The target is a corrinoid adenosyltransferase, and the binder is a nanobody that must cover a patch of its surface with little chemical uniformity. On the target's helices, Val47, Leu50, Ile79, Leu83 and Ala86 offer greasy surface, but the acidic residues Glu82 and Asp90 lie among them. On the neighboring strand and loops, Gln44, Arg63, Gln64, Tyr65, Gly66 and Arg67 present a polar surface with a good deal of positive charge. A binder here needs side chains that suit oil in one place and charge or hydrogen bonding a short distance away. Both the structures and the binding outcomes below are computed from models of the two proteins together; none has been measured.

Target sequence: MKRTGLICINTGNGKGKTTAAIGTAIRAAGQGLKVLILQFMKGQKDVGELNALSKTDLPITIRQYGRKGFIRNKADRTIDCELARAGLKDFGEAVASGRFDLIILDEINMAIDFDLLLLDDVMAAIEQKTPELHLILTGRNARKELIEIADLVTEMKEIKHPYRKGIMAQKGIEF

Starting nanobody: DVQLVESGGGLVQPGGSLRLSCAASESNFRFYEMAWYRQGPGEQRELVAVITQIGTGVYADSVKGRFTISRDNAKNMVYLLMSNLRPEDTAVYYCNRLWSGPWGQGTQVTVSS

In silico complex, binder last:
């Protein structure tokens, strides 16, 4: 009997969207599943999960497309859009390859929200998934159209945050 | 930390070509999008080209069609092939991870008319 692939979304304004997806990636890998993580809009520097996964033999592949930050001029925006589109193309090829059991599209909701990717292009790419492939999409402001096709949607609500007391981002917790 | 050493710069006539090289220290090289930047006299450092982990090149409009970025993950190398060079391409060229410091010494490219 073939497994039923789920479309999962982690959204909301609170912390935990990406770390929950990474936790699921580890669980899936522990069950022998092959995992691909495509991160959008995440400049990479001293991120704990990437450091940890580079030291393990888990069947988890991570590829990054783009950077965290604000677009300052047209030339920078063009490059950021092209990097996001390269990430979506990578996703389509990964689906077609059949090499992965779980694909995580990290921060793809924000890539759509910042107009780096068109919603229709993302929806079309998701429609090509096989019935057995699991997907997790992360990021705040998930579009209604994505929520409608998802099987599991979790909203991370911010109840309390240390920023309100002037506490800066802490190594190991927030990066 | 990744140490990055740029080389291959020089003096070239307009219309000429140069190939820049960037040697990265081993380790996590294959996880990073790598980039070439340049800084002309009295100007801000600007992004010229980015290469993804899987070899897709993305370029600033000013160099599109003339420059080609590439990488060799087995050798921890990034390259920039610059063709049809113009005087305005004169700059110190830097290699780095996308939007990451610290910066190396760079390599000087001078296109003299």
């Amino acid at each position: 009997m073939k497994r039923t692939g789920l479309i999962c979304i982690n959204t909301g304004n609170g912390k935990g969207k990406t770390t929950a997806a990474i936790g699921t990636a580890i669980r899936a890998a522990g069950q022998g599943l092959k995992v691909l993580i495509l991160q959008f809009m995440k400049g990479q520097k001293d991120v704990g999960e990437l450091n940890a996964l580079s030291k393990t033999d888990l069947p988890i592949t991570i590829r990054q497309y783009g950077r965290k930050g604000f677009i300052r001029n047209k030339a920078d925006r063009t490059i950021d859009c092209e990097l996001a589109r390269a990430g979506l193309k990578d996703f389509g090829e990964a689906v077609a390859s059949g090499r992965f059991d779980l694909i995580i599209l990290d921060e793809i909701n924000m890539a759509i929200d910042f107009d780096l990717l068109l919603l229709d292009d993302v929806m079309a790419a998701i429609e090509q998934k096989t019935p057995e492939l699991h997907l997790i999409l992360t990021g705040r402001n998930a579009r209604k159209e994505l929520i409608e096709i998802a099987d599991l949607v979790t909203e991370m609500k911010e109840i309390k945050h240390p920023y309100r007391k002037g506490i800066m981002a802490q190594k190991g917790i927030e990066f | 930390d990744v140490q990055l050493v740029e080389s291959g710069g020089g003096l070239v006539q307009p219309g000429g070509s140069l190939r820049l090289s960037c040697a990265a220290s081993e380790s996590n090289f294959r996880f990073y999008e790598m980039a070439w930047y340049r800084q002309g006299p009295g100007e801000q450092r600007e992004l010229v080209a980015v290469i993804t982990q899987i070899g897709t090149g993305v370029y600033a409009d000013s160099v599109k069609g003339r420059f080609t970025i590439s990488r060799d993950n087995a050798k921890n190398m990034v390259y920039l092939l610059m063709s049809n060079l113009r005087p305005e391409d004169t700059a110190v060229y830097y290699c780095n991870r996308l939007w990451s410091g610290p910066w190396g010494q760079g390599t000087q490219v001078t296109v003299s008319s």

Residues are numbered sequentially along each chain. In the starting model, the binder's Val50 and Val58, both in CDR2, and its framework Leu47 cover target Ile79 and Leu83, with Val58 also touching Glu82. The binder's Lys64 forms a salt bridge with Glu82. Glu33 in CDR1 and Thr52 in CDR2 lie against Tyr65, Gln53 rests on Arg63, and Tyr32 meets Gln44. From CDR3, Leu98 and Trp99 reach Arg67. This design is the first baseline.

The first step is the pair T52S/G101V. Thr52 contacts target Tyr65, while Gly101, in CDR3, has no steady contact. The pair leaves the nanobody a far weaker predicted binder, so the baseline stands. The model gives no dependable placement for either new residue. Serine lacks threonine's methyl group and valine adds bulk where glycine had none; either could contribute, and the step does not separate them.

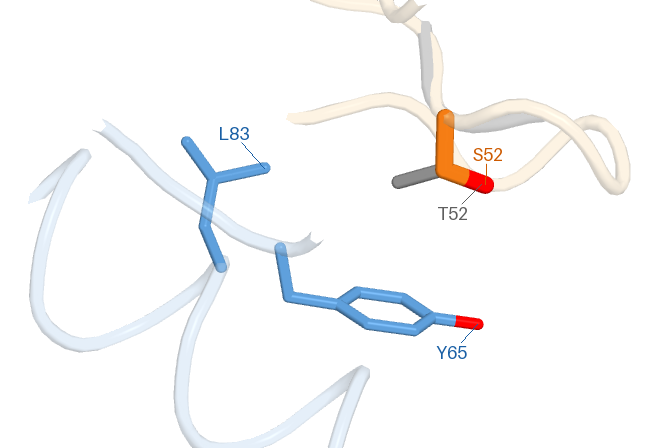
T52S on the binder, laid onto the earlier design's pose, with the old side chain gray, the new one orange, and target Tyr65 and Leu83 blue. The close-ups each come from a single predicted structure, whose polar contacts are dashed; the text follows the consensus of the predictions, so the two can differ.

The next replacement is E33Q, in CDR1. Glu33 packs against target Tyr65 and hydrogen-bonds to the backbone of Gly66. As for E33Q, the binder ends up binding far better by prediction, and it becomes the baseline. Gln33 keeps the bond to Gly66 and now also lies against Gln64 and Gly66 itself. A likely reason is that the neutral amide keeps the polar contact without placing a full negative charge in the interface.

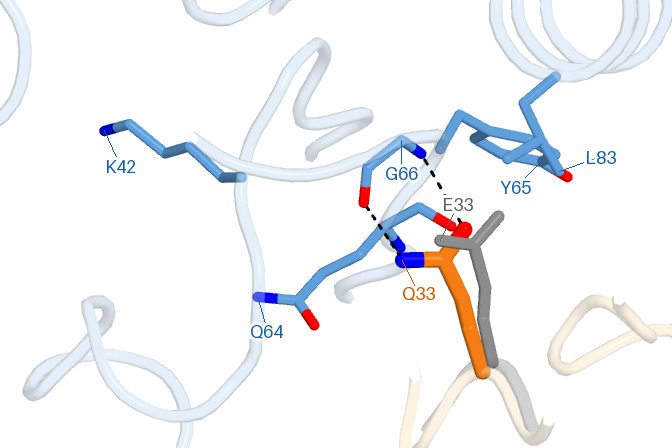
E33Q on the binder, with target Lys42, Gln64, Tyr65, Gly66 and Leu83.

V58R follows, in CDR2. Val58 sits on target Ile79, Glu82 and Leu83. Following V58R, the target is predicted to be bound far worse than by the baseline, which is retained. No reliable contacts can be read for Arg58. The long, charged side chain probably suits the greasy surface of Ile79 and Leu83 poorly, even with Glu82 nearby.

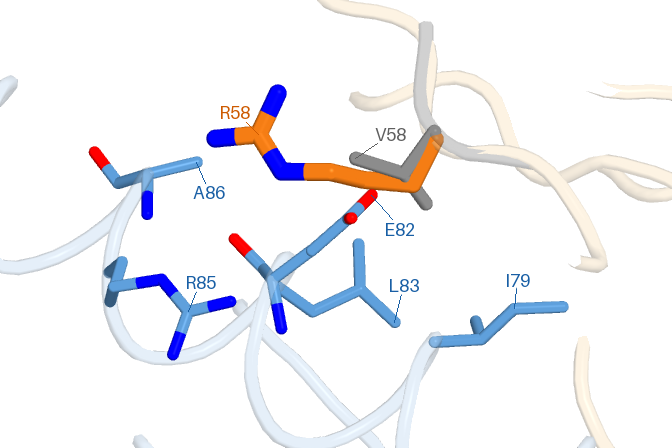
V58R on the binder, laid onto the earlier design's pose, with target Ile79, Glu82, Leu83, Arg85 and Ala86.

The step N28Y/Y59N alters two residues at the margin: Asn28 in CDR1 grazes target Ser54, and Tyr59 in CDR2 grazes Ile79 and Glu82. The predicted effect of N28Y/Y59N is strongly unfavorable for binding, and the baseline is unchanged. Yet Tyr28 gains contact with Ser54 and Lys55. Asn59 keeps only a light touch on Ile79, and the binder's Gln53 gives up a hydrogen bond to the backbone of Ile62 while gaining contact with Gln64. These contacts do not account for so large a loss, nor can it be assigned to one replacement.

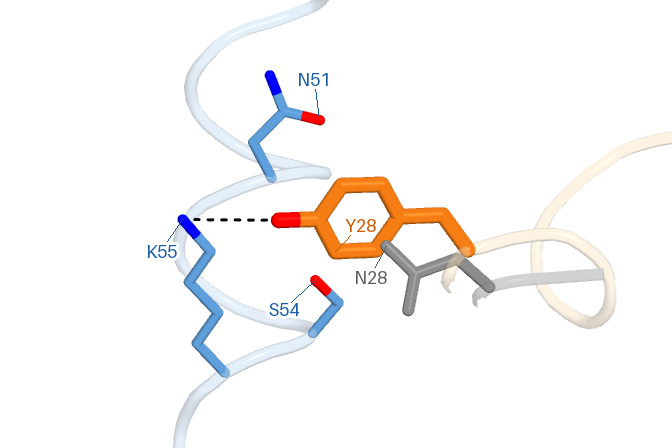
N28Y on the binder, with target Asn51, Ser54 and Lys55.

T56W enlarges a CDR2 residue that only brushes target Ala86. It leaves the nanobody an equally good binder by prediction, and the baseline is kept. Trp56 spreads over Ala86, Lys89, Asp90 and Glu93. The added contact brings no predicted benefit, perhaps because much of this surface is charged and gives an aromatic ring little to favor.

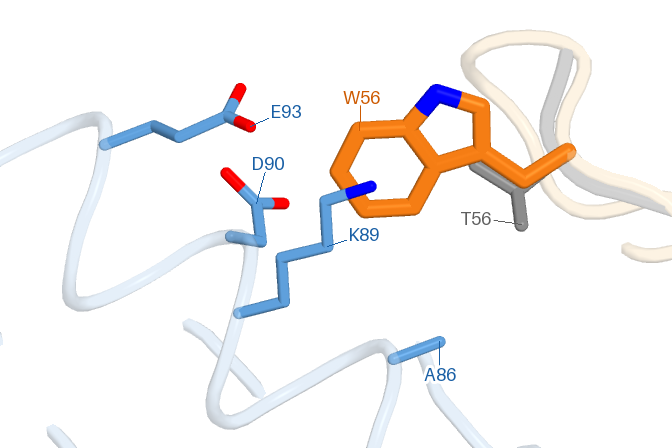
T56W on the binder, with target Ala86, Lys89, Asp90 and Glu93.

In Y32H/Y59R, Tyr32 of CDR1 has no steady target contact in the current model, and Tyr59 again only grazes Ile79 and Glu82. As for Y32H/Y59R, the binder ends up binding about as well as before in the prediction, so the baseline remains. His32 finds no steady partner, and Arg59 touches the same two residues as lightly as Tyr59 did. Elsewhere, the binder's Asp61 gains a hydrogen bond to Thr78 and its Trp99 meets Gly43. The near-unchanged contacts at the replaced positions are consistent with the result.

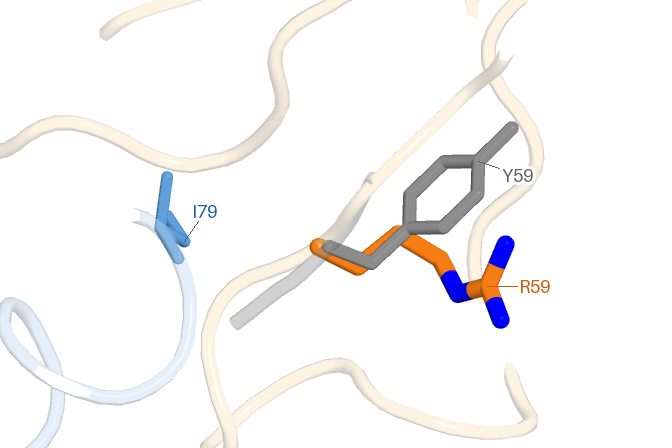
Y59R on the binder, with target Ile79.

Q33V returns to CDR1. Gln33 touches Gln64, Tyr65 and Gly66 and holds the hydrogen bond to the Gly66 backbone. Following Q33V, the target is predicted to be bound far worse than by the baseline, which stays in place. Val33 touches only Gln64, and the binder's Leu98 loses its contact with Gly66. Valine cannot form the side-chain hydrogen bond, and that lost polarity is the likely reason.

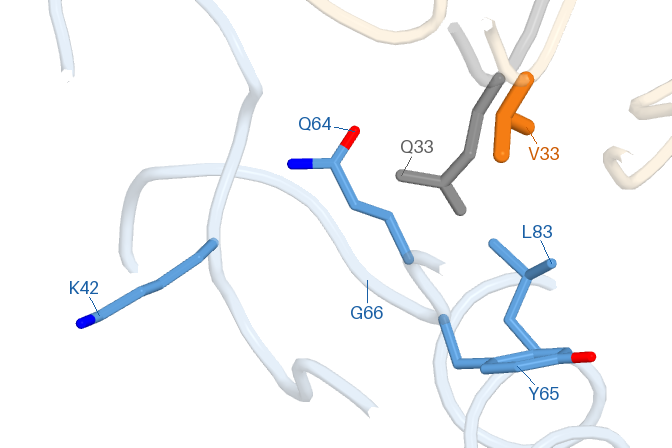
Q33V on the binder, with target Lys42, Gln64, Tyr65, Gly66 and Leu83.

V58N revisits the CDR2 valine over Ile79, Glu82 and Leu83, this time with a side chain that is polar but uncharged and much smaller than arginine. The predicted effect of V58N is again strongly unfavorable for binding, and the baseline holds. The model does not place Asn58 with confidence. Since both Arg and Asn fare badly, the likely common fault is polarity against a greasy surface.

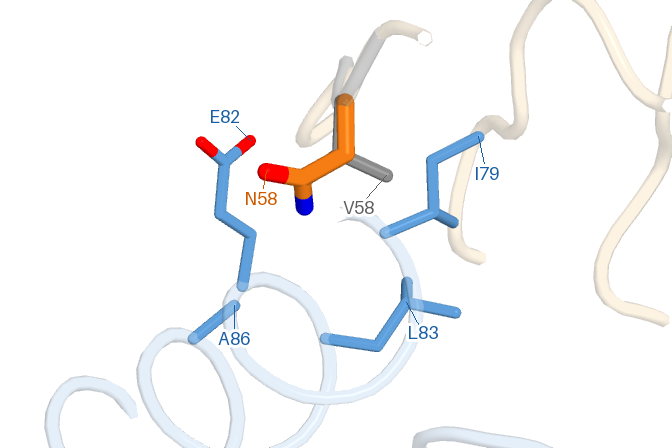
V58N on the binder, laid onto the earlier design's pose, with target Ile79, Glu82, Leu83 and Ala86.

The pair V50S/R97K combines CDR2 with CDR3. Val50 packs against target Leu83; Arg97 has no steady contact. The pair leaves the nanobody a far weaker predicted binder, and the baseline is not replaced. Neither new residue has a trustworthy position. Serine is smaller and more polar than valine, which plausibly weakens the fit to Leu83, but the share due to R97K is unknown.

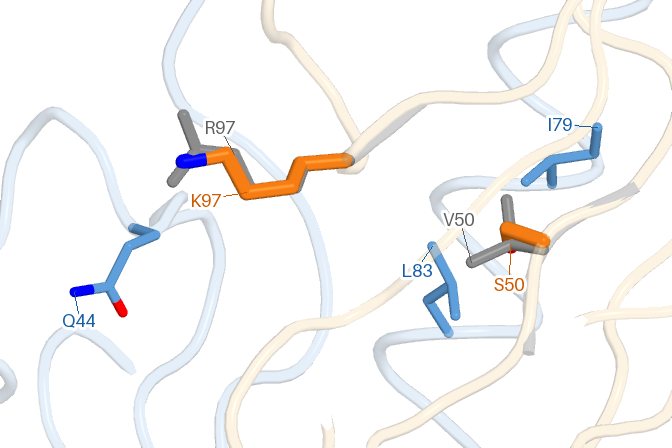
V50S and R97K on the binder, laid onto the earlier design's pose, with target Gln44, Ile79 and Leu83.

W99D replaces a large aromatic side chain in CDR3 with a short acidic one. In the current model Trp99 rests on target Lys45. As for W99D, the binder ends up binding plainly better by prediction, and the new design becomes the baseline. Asp99 now lies against Arg67. Its negative charge probably suits this positively charged part of the target.

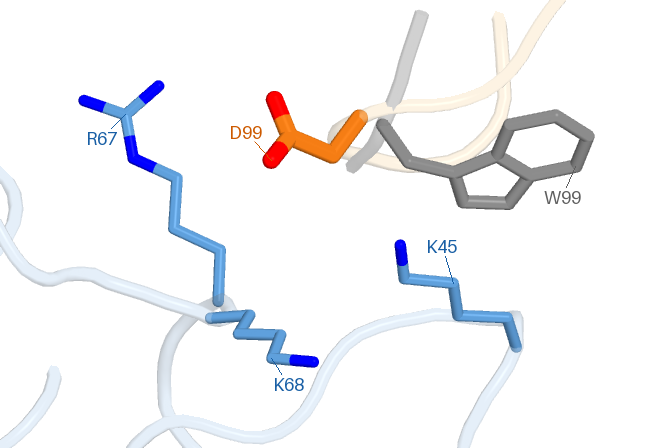
W99D on the binder, with target Lys45, Arg67 and Lys68.

Y32M exchanges an aromatic ring in CDR1 for a flexible, greasy chain. In this baseline Tyr32 packs on target Gln44. Following Y32M, the target is predicted to be bound about as well as by the baseline, which is therefore kept. Met32 also packs on Gln44, and this preserved contact may explain the small effect.

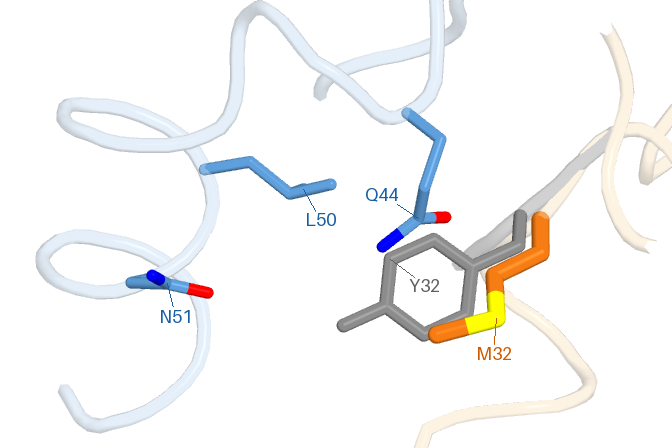
Y32M on the binder, with target Gln44, Leu50 and Asn51.

F31R concerns the neighboring CDR1 residue, where Phe31 covers target Leu50 and Ser54. The predicted effect of F31R is neutral for binding, and the baseline does not change. Arg31 keeps Ser54 but no longer packs on Leu50. The contact with Leu50 therefore seems to contribute little by itself, or its loss is offset in a way the contacts do not reveal.

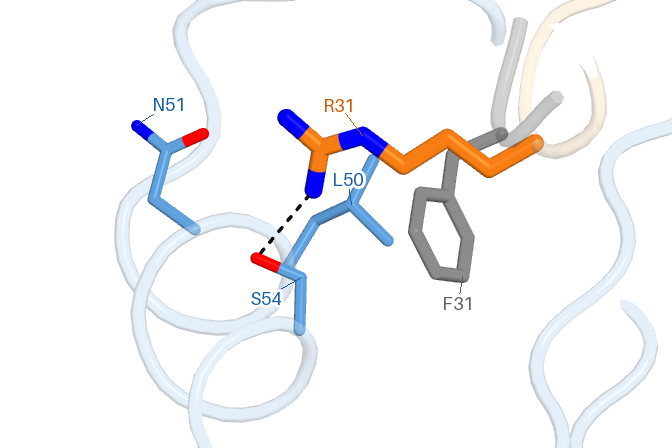
F31R on the binder, with target Leu50, Asn51 and Ser54.

M34W/Q53S joins a CDR1 residue without steady target contact, Met34, to a CDR2 residue with several: Gln53 packs on Arg63 and hydrogen-bonds to the backbones of Ile62 and Gln64. The pair leaves the nanobody a plainly stronger predicted binder, and it becomes the baseline. Trp34 still makes no steady target contact, and Ser53 only skims Arg63. Meanwhile, the binder's Asn28 gains a hydrogen bond to Asn51, and Tyr32 moves from Gln44 to Val47. The direct contacts at position 53 decline, so they do not explain the gain, and credit cannot be divided between the two replacements.

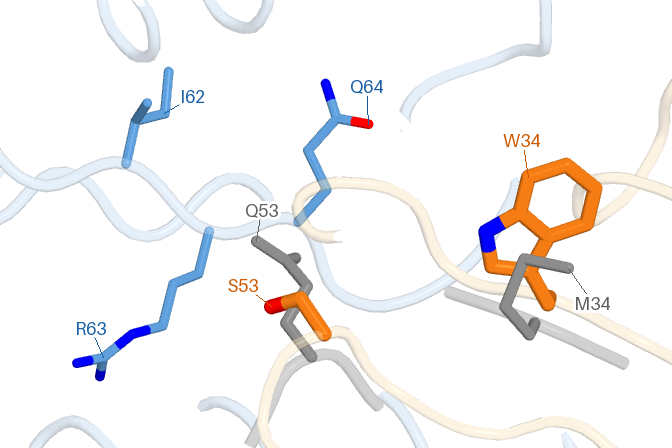
Q53S and M34W on the binder, with target Ile62, Arg63 and Gln64.

Y32S/D99Y alters both CDR1 and CDR3. Tyr32 now packs on target Val47 and Leu50 and hydrogen-bonds to Asn51, while Asp99 lies against Arg67. As for Y32S/D99Y, the binder ends up binding far worse by prediction, and the baseline is retained. Ser32 loses all steady contact, whereas Tyr99 still packs on Arg67. Gln33 gains a hydrogen bond to the Lys42 backbone and Val58 touches Ile79, without rescuing the design. Serine's small size and the loss of negative charge at 99 are both plausible causes, and they remain unseparated.

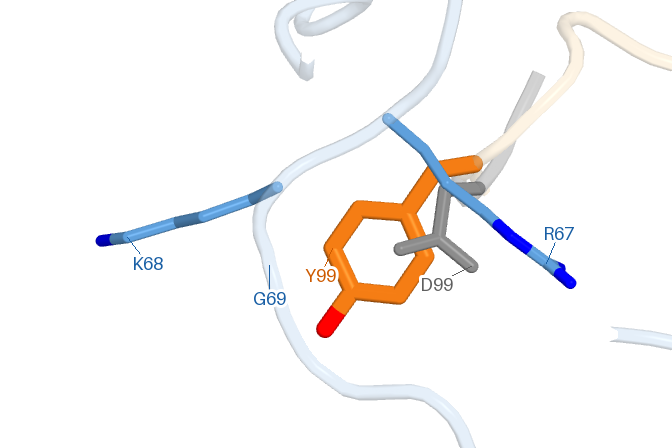
D99Y on the binder, with target Arg67, Lys68 and Gly69.

S53R places a long, positively charged side chain where Ser53 barely reaches target Arg63. Following S53R, the target is predicted to be bound far worse than by the baseline, which remains. Arg53 packs on Arg63 and hydrogen-bonds to the Ile62 backbone, so contact increases. The likely cost is repulsion between two positive charges.

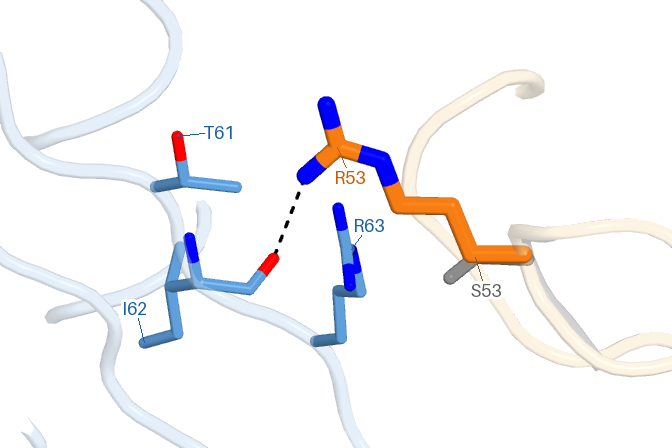
S53R on the binder, with target Thr61, Ile62 and Arg63.

F31I replaces the CDR1 aromatic ring with a smaller greasy side chain; Phe31 packs on target Leu50 and Ser54. The predicted effect of F31I is neutral for binding, and the baseline is unchanged. Ile31 touches the same two residues, which fits the result and suggests that an aromatic ring is not required here.

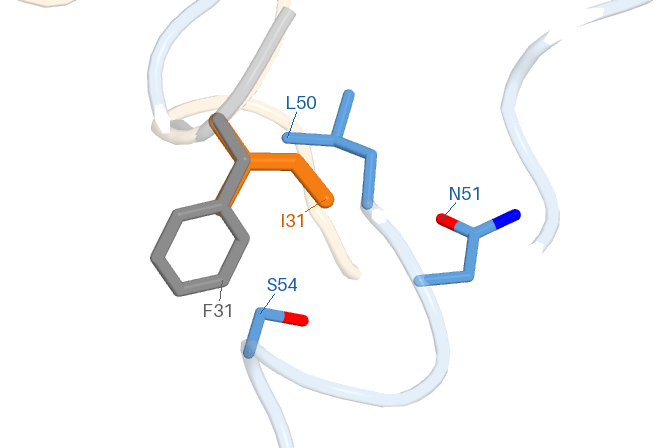
F31I on the binder, with target Leu50, Asn51 and Ser54.

The best design overall is thus the baseline carrying E33Q, W99D, M34W and Q53S, predicted to bind far better than the starting nanobody.

Best nanobody: DVQLVESGGGLVQPGGSLRLSCAASESNFRFYQWAWYRQGPGEQRELVAVITSIGTGVYADSVKGRFTISRDNAKNMVYLLMSNLRPEDTAVYYCNRLDSGPWGQGTQVTVSS

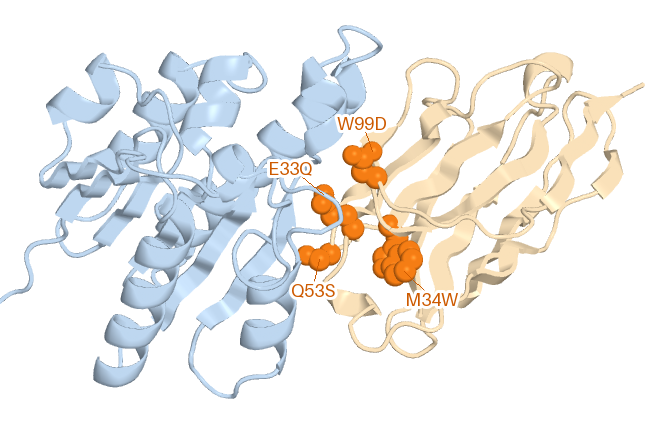
The whole final complex, with the target pale blue, the binder pale orange, and the side chains that differ from the start shown as orange spheres.

Taken together, the predictions favor a binder that matches each part of this target separately. Over Ile79 and Leu83, position 58 calls for a compact greasy side chain: valine is kept, while arginine and asparagine both fail. Valine at 50 probably serves Leu83 in the same way, though its only test also changed Arg97. Near Tyr65 and Gly66, position 33 favors a neutral side chain that can still hydrogen-bond; glutamine surpasses both glutamate and valine. Beside Arg67, aspartate at 99 is favored over tryptophan, and tyrosine also fares badly there, albeit alongside Y32S.

Close to Arg63, the predictions advise against a positive charge at position 53. Serine is acceptable there, but its own benefit is uncertain because it arrived with M34W. Position 31 tolerates phenylalanine, isoleucine or arginine, and position 32 accepts methionine in an earlier baseline, while serine there remains suspect. Thr52 and Gly101 are best left alone together until they are tested apart. Finally, more contact is not a reliable guide: tryptophan at 56 gains several neighbors for no predicted benefit, and arginine at 53 gains contact while losing predicted affinity.